# Changes to a minibinder against RGS2

The target was the RGS domain of human Regulator of G-protein signaling 2 (RGS2).

Target sequence: AFDELLASKYGLAAFRAFLKSEFCEENIEFWLACEDFKKTKSPQKLSSKARKIYTDFIEKEAPKEINIDFQTKTLIAQNIQEATSGCFTTAQKRVYSLMENNSYPRFLESEFYQDLC

Starting binder sequence: NDAARKARIRRNIKQINKEIEENQALAEDLGERVAAQEKEVRKADGGSGEGKRKRKKLEDLKLAHLQVKAEIMALKIMRERLRAELLQ

Structure prediction before any mutation:
């Protein structure tokens, strides 16, 4: 299952390489940054990490802009001013679903998956 | 314009070729280090703290080796797509 793939170091490595081969690493990179963000306990580090995630992935014309709806981006922009551990949860769930429905089935048929096995 | 587009694609391919060569050398080195570390694990007491550290090092090397080999595969696929774009 997709959750098991993301929990496996070897599986995750192969999946990231597959996405790189399709020129679309942004969703997995965002998802991983959000996982790291949720583990952050320091209020100062939380704020700096939230800003970096926003500039890298959310902002209009961000270098790794993810494809999420305008309402979700707007809510994140409002919440980033006083970032909490949950400010990216909705977006994170959205990109997880996108990867599970689109990228994951293609990965399972790829040489990247076959080489794992 | 089309000439600028093709020049950019050719520069990207040249960079990918360089990265493939560098990663191929790294993969060969990591493969040798994995083999050497496998011998170290076989010599260790499996339940000892040192044995656990040696097994973790082996797993880290195996992960790094897989990552580099997967990177090479990704780079080769990217190169093929860019080569196809030059024909458009």
């Amino acid at each position: 299952a997709f959750d098991e793939l993301l929990a496996s170091k070897y599986g995750l490595a192969a999946f990231r390489a597959f996405l790189k081969s399709e020129f679309c690493e942004e969703n997995i990179e965002f998802w991983l940054a959000c996982e790291d963000f949720k583990k952050t306990k320091s209020p100062q580090k939380l704020s700096s990490k939230a800003r970096k995630i926003y500039t890298d992935f959310i902002e209009k014309e961000a270098p790794k802009e993810i494809n999420i709806d305008f309402q979700t981006k707007t809510l994140i922009a409002q919440n980033i001013q006083e970032a909490t551990s949950g400010c990216f949860t909705t977006a994170q769930k959205r990109v997880y679903s996108l990867m599970e429905n689109n990228s994951y089935p293609r990965f399972l048929e790829s040489e990247f998956y076959q080489d794992l096995c | 314009n089309d000439a600028a587009r093709k020049a950019r694609i050719r520069r990207n391919i040249k960079q990918i070729n360089k990265e493939i060569e560098e990663n191929q050398a790294l993969a060969e080195d990591l493969g040798e280090r994995v083999a050497a570390q496998e011998k170290e694990v076989r010599k260790a007491d499996g339940g000892s703290g040192e044995g656990k550290r040696k097994r973790k090092k082996l797993e880290d090397l195996k992960l790094a080796h897989l990552q580099v080999k997967a990177e090479i595969m990704a780079l080769k696929i990217m190169r093929e797509r860019l080569r196809a774009e030059l024909l458009q």

All structures and binding outcomes here were predicted by computation, not observed in experiments.

## Variant 1: K62→Q and L82→Y

In the binder's second helix, K62 grazed target Y10, and L82 lay against target F23. The modelled interface improved, and this variant became the parent sequence, the base for further changes.

Q62 and Y82 kept the same partners, while binder E59 lost its hydrogen bond to target Y10. An aromatic ring may suit F23 better than leucine does, although neither change was tested alone.

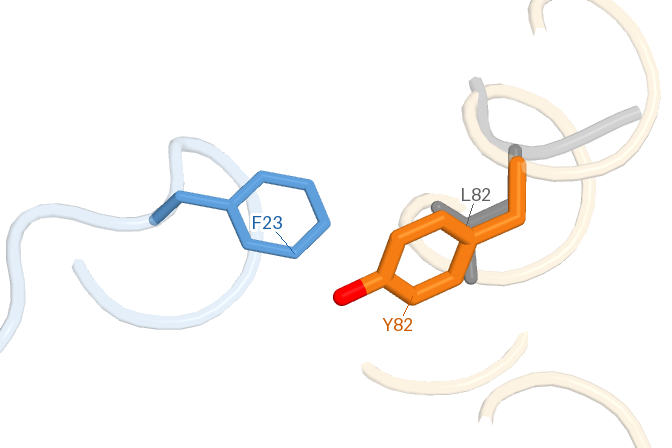
L82→Y beside target F23, with the old side chain gray, the new one orange and the target's residues blue. Only one of the repeated predictions is pictured each time, with dashes for its possible hydrogen bonds; a bond that most other predictions lack is treated as absent in the text.

## Variant 2: R55→Q and E85→M

Neither R55 nor E85, both in the second helix, had a lasting contact with the target. The pair was predicted to be tolerated without benefit, so the parent sequence stayed. The new side chains also found no partner, which probably explains the result.

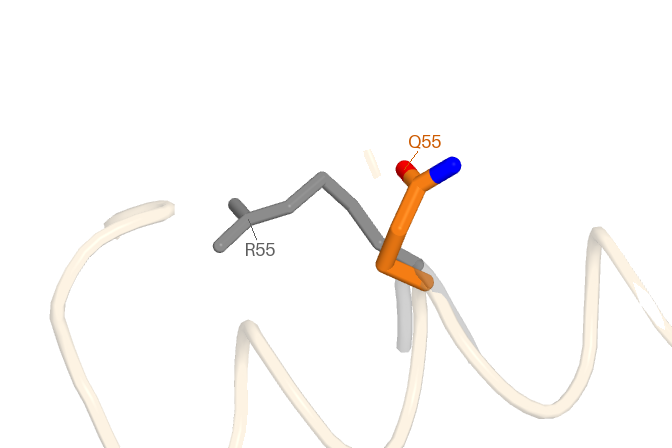
R55→Q, with no target residue near enough to draw.

## Variant 3: E21→P and L63→I

Binder E21 sat off the interface in the first helix, whereas L63 rested on target K9 and Y10. The variant was about level by the score and was not kept.

I63 held the same partners. Binder Q62 gained packing and a hydrogen bond with target Y10, and binder L66 reached target A13, but binder A74 lost target A17. These shifts may have offset each other. Proline usually strains a helix, yet no net cost appeared.

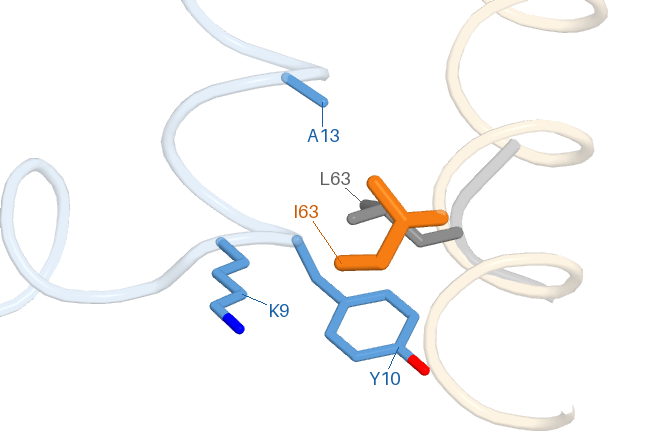
L63→I with target K9, Y10 and A13.

## Variant 4: E59→W and M78→E

Binder E59 only brushed target Y10, while M78 spanned target K20, S21 and F23. The changes were predicted to be severely damaging and were discarded.

The binder could no longer be placed reliably on the target. A carboxylate is a poor substitute for methionine beside a phenyl ring, but the bulky tryptophan could also have been responsible.

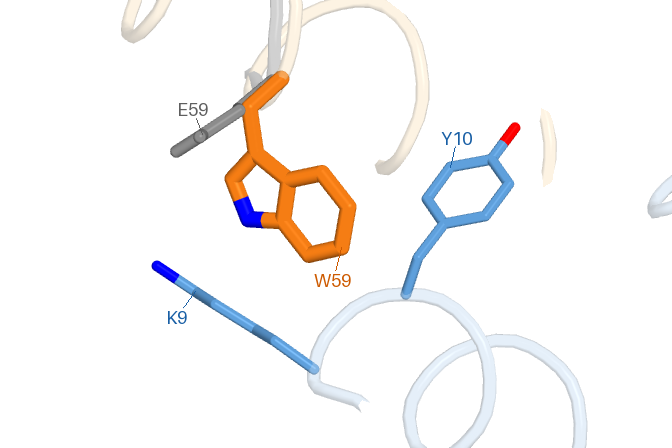
E59→W near target K9 and Y10, with the old binder laid onto the new pose.

## Variant 5: M73→L and R81→F

Binder M73 contacted target E111 and F112, and R81 leaned on F23 in a target loop. This variant was far inferior by the score, leaving the parent sequence in place.

No dependable binding arrangement emerged, so contacts could not explain the loss. Either branching at position 73 or a rigid, uncharged ring at 81 might have fitted poorly.

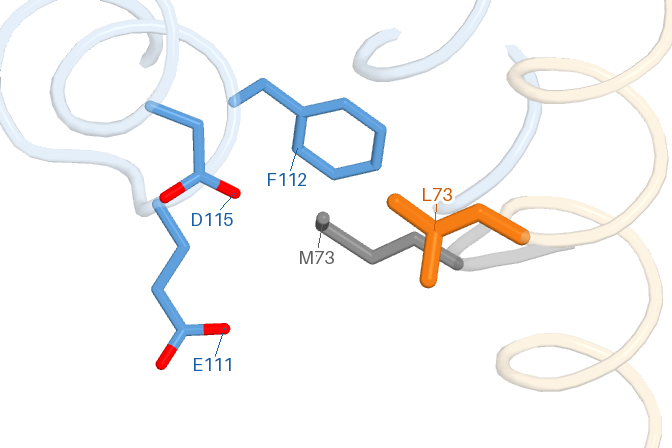
M73→L with target E111, F112 and D115.

## Variant 6: E59→D and M73→L

The change at M73, against target E111 and F112, was now paired with a shortening of binder E59, at the edge of target Y10. The combination was computed to be favorable and became the parent sequence.

D59 formed a salt bridge with target K9 and hydrogen bonds with Y10, including a backbone bond. L73 kept methionine's partners, and binder L66 gained target L116. The shorter acid plausibly positioned its carboxylate better. Since leucine was acceptable here, R81→F became the likelier cause of the loss in variant 5.

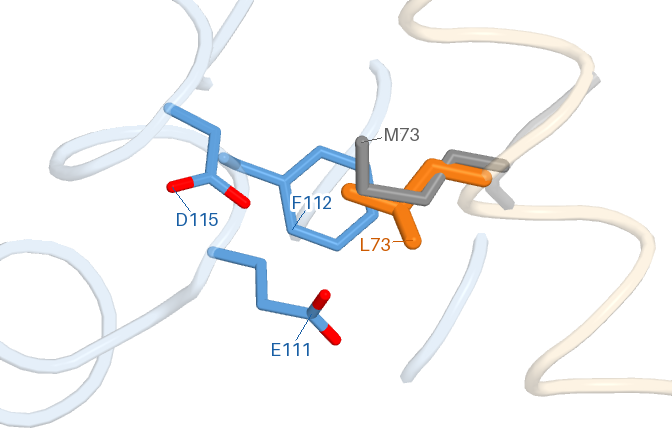
M73→L beside target E111, F112 and D115.

## Variant 7: K14→A and G46→P

Binder K14, in the first helix, and G46, in a loop, made no persistent target contact. The changes were computed to be neutral and were not carried forward.

Both positions stayed off the interface. Binder D59 lost its salt bridge to target K9 and kept only its backbone bond to Y10, suggesting that the lost interactions mattered little.

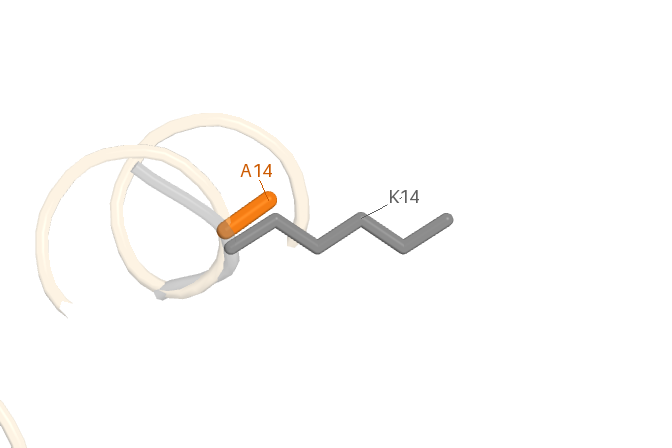
K14→A, with no target residue within drawing distance.

## Variant 8: L73→V, I77→N, M78→H and Y82→M

Along the second helix, L73 touched target E111 and F112, I77 touched S21 and F112, M78 covered K20, S21 and F23, and Y82 met F23. The modelled interface deteriorated sharply, and the variant was dropped.

The binder's placement became uncertain. Smaller or more polar side chains probably eroded the nonpolar surface facing the two target phenylalanines, though no single change could be blamed.

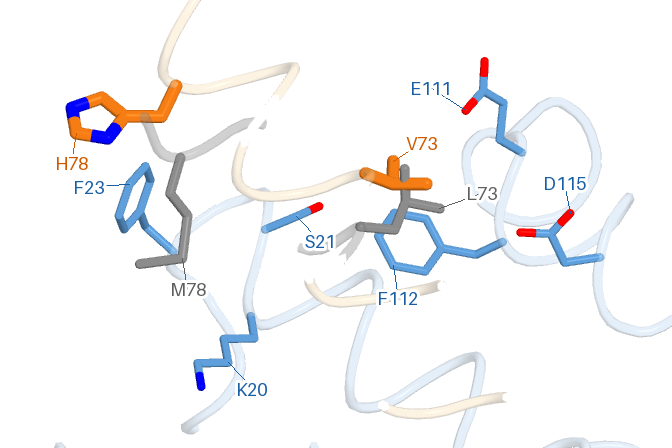
L73→V and M78→H with target K20, S21, F23, E111, F112 and D115.

## Variant 9: A70→F and E71→M

Binder A70 lightly touched target A13, A17, F112 and L116, while E71 lay along target K20 and formed a salt bridge with it. The pair was computed to be unfavorable and was not retained.

F70 pressed against all of alanine's neighbors plus target A14, and binder R81 reached target E22. However, M71 touched K20 without pairing charges, and binder D59 lost its bonds to target K9 and Y10. The missing E71 salt bridge, or displacement by the large ring, may have outweighed the added packing.

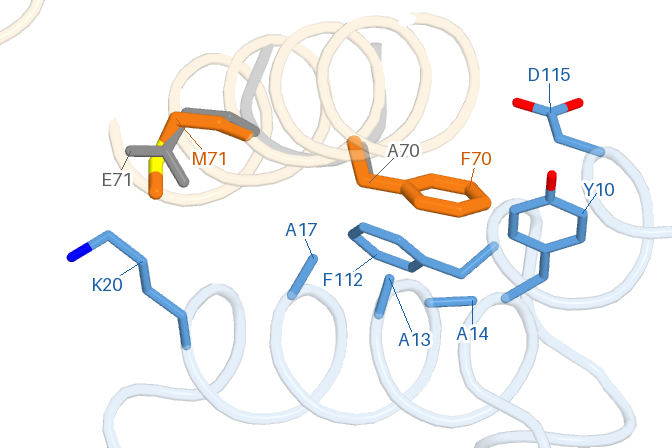
A70→F and E71→M among target Y10, A13, A14, A17, K20, F112 and D115.

## Variant 10: N1→S, G46→P, Q67→E and R81→K

Binder loop residues N1 and G46 had no stable target partner, Q67 skimmed target A13, and R81 rested on target F23. The variant was slightly superior by the score and became the parent sequence.

K81 stayed against F23 and added a hydrogen bond to the backbone of target S21, while the other changes added no contacts. Lysine offers both a nonpolar stem and a hydrogen-bonding tip, making it a plausible but unproven source of the small gain.

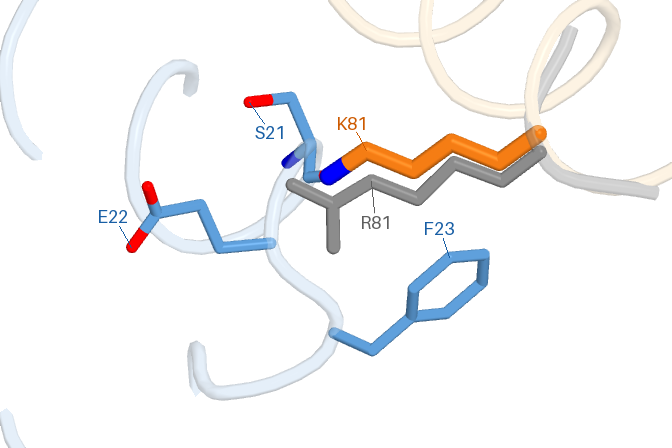
R81→K with target S21, E22 and F23.

## Variant 11: L73→M and L87→A

Binder L73 sat against target E111 and F112, and L87, near the helix end, was off the interface. The modelled interface held about steady, and the parent sequence was retained.

M73 additionally reached target L116, while binder L66 lost that contact. Leucine and methionine thus seemed interchangeable at 73, which pointed to E59→D as the main contributor in variant 6.

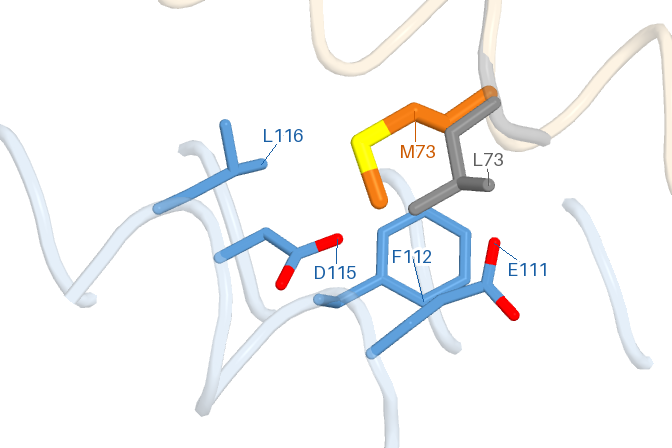
L73→M with target E111, F112, D115 and L116.

## Variant 12: E28→A, L66→F, A74→I and E85→M

Binder E28 and E85 lacked regular target contacts. L66 touched target Y10 and L116, and A74 nestled among target A17, K20, S21 and F112. The set was computed to be strongly unfavorable and was discarded.

No trustworthy complex was obtained. Branched isoleucine may have been too large for alanine's enclosed site, although crowding by F66 was also possible.

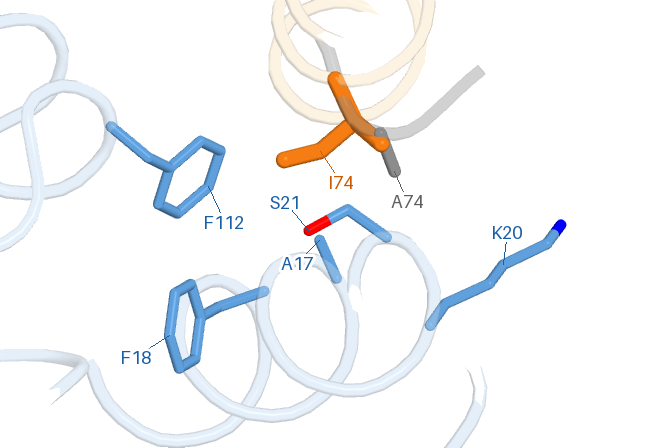
A74→I among target A17, F18, K20, S21 and F112.

## Variant 13: D29→S and L66→M

Binder D29, in the first helix, did not engage the target, while L66 bridged target Y10 and L116. These changes were predicted to be tolerated, with no gain, and the parent sequence stood.

M66 kept both partners and added target A13 and A14, but binder K81 slipped off target F23. Flexible methionine apparently fitted, without its wider reach bringing a net benefit.

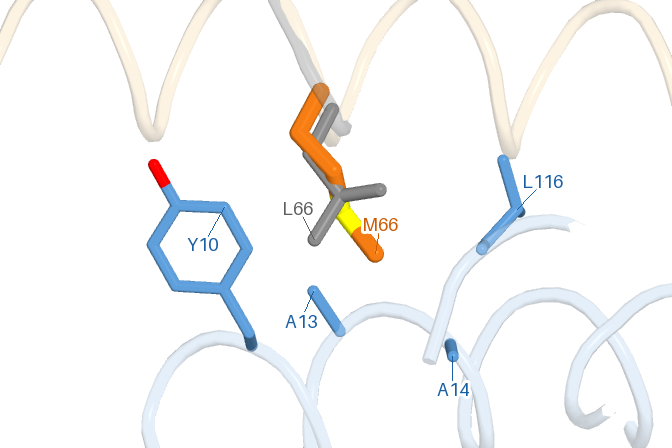
L66→M with target Y10, A13, A14 and L116.

## Variant 14: L63→F, A70→I, M78→V and K81→Q

Binder L63 met target K9 and Y10, and A70 grazed target A13, A17, F112 and L116. M78 covered target K20, S21 and F23, while K81 touched F23 and bonded to the S21 backbone. The combination was predicted to be highly damaging and was not kept.

The model found no convincing placement. Added bulk at 63 and 70, shorter reach at 78 or lost charge at 81 could each have contributed.

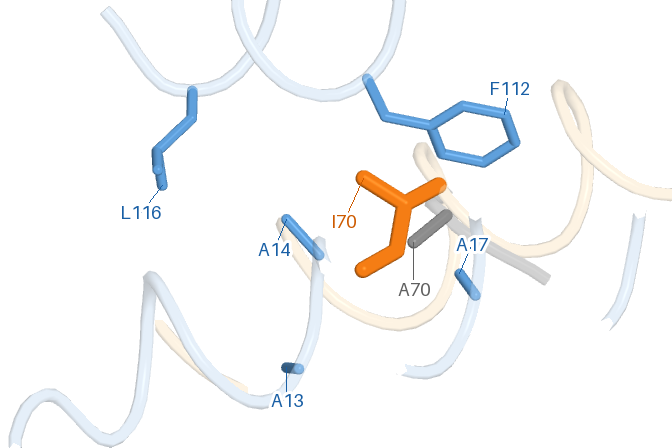
A70→I among target A13, A14, A17, F112 and L116.

## The resulting design

Variant 10 was the best overall and far superior to the start by the score. It carried N1→S, G46→P, E59→D, K62→Q, Q67→E, M73→L, R81→K and L82→Y, and its interface was predicted with confidence.

Final binder sequence: SDAARKARIRRNIKQINKEIEENQALAEDLGERVAAQEKEVRKADPGSGEGKRKRKKLDDLQLAHLEVKAEILALKIMREKYRAELLQ

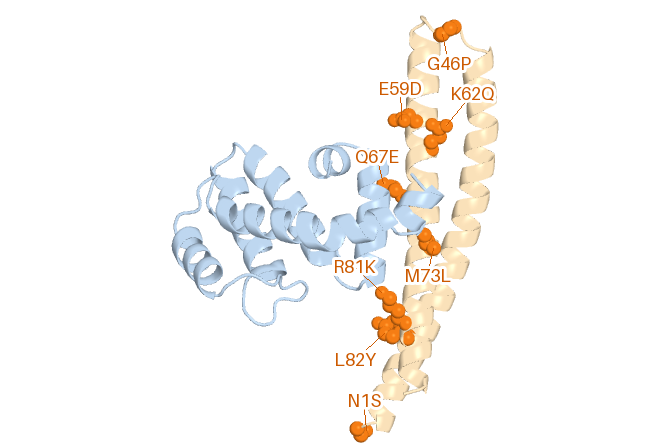
The final complex, with the target pale blue, the binder pale orange and side chains that differ from the start as orange spheres.

## What this target wants from a binder

The predictions favored a single helix with a largely nonpolar face. Binder L63 and L66 covered target Y10, L73 and I77 covered target F112, and M78 and Y82 covered target F23. Similar side chains were tolerated: isoleucine at 63, and methionine at 66 or 73.

Around that face, the favored polar residues were aspartate at 59 near target Y10, glutamate at 71 opposite target K20 and, more tentatively, lysine at 81 reaching the backbone of target S21.

The predictions also favored keeping small alanines at binder positions 70 and 74. Bulk at those sites, replacement of M78, a polar residue at 77 and phenylalanine at 81 all appeared in inferior variants and seem best avoided, although each was tested only alongside other changes.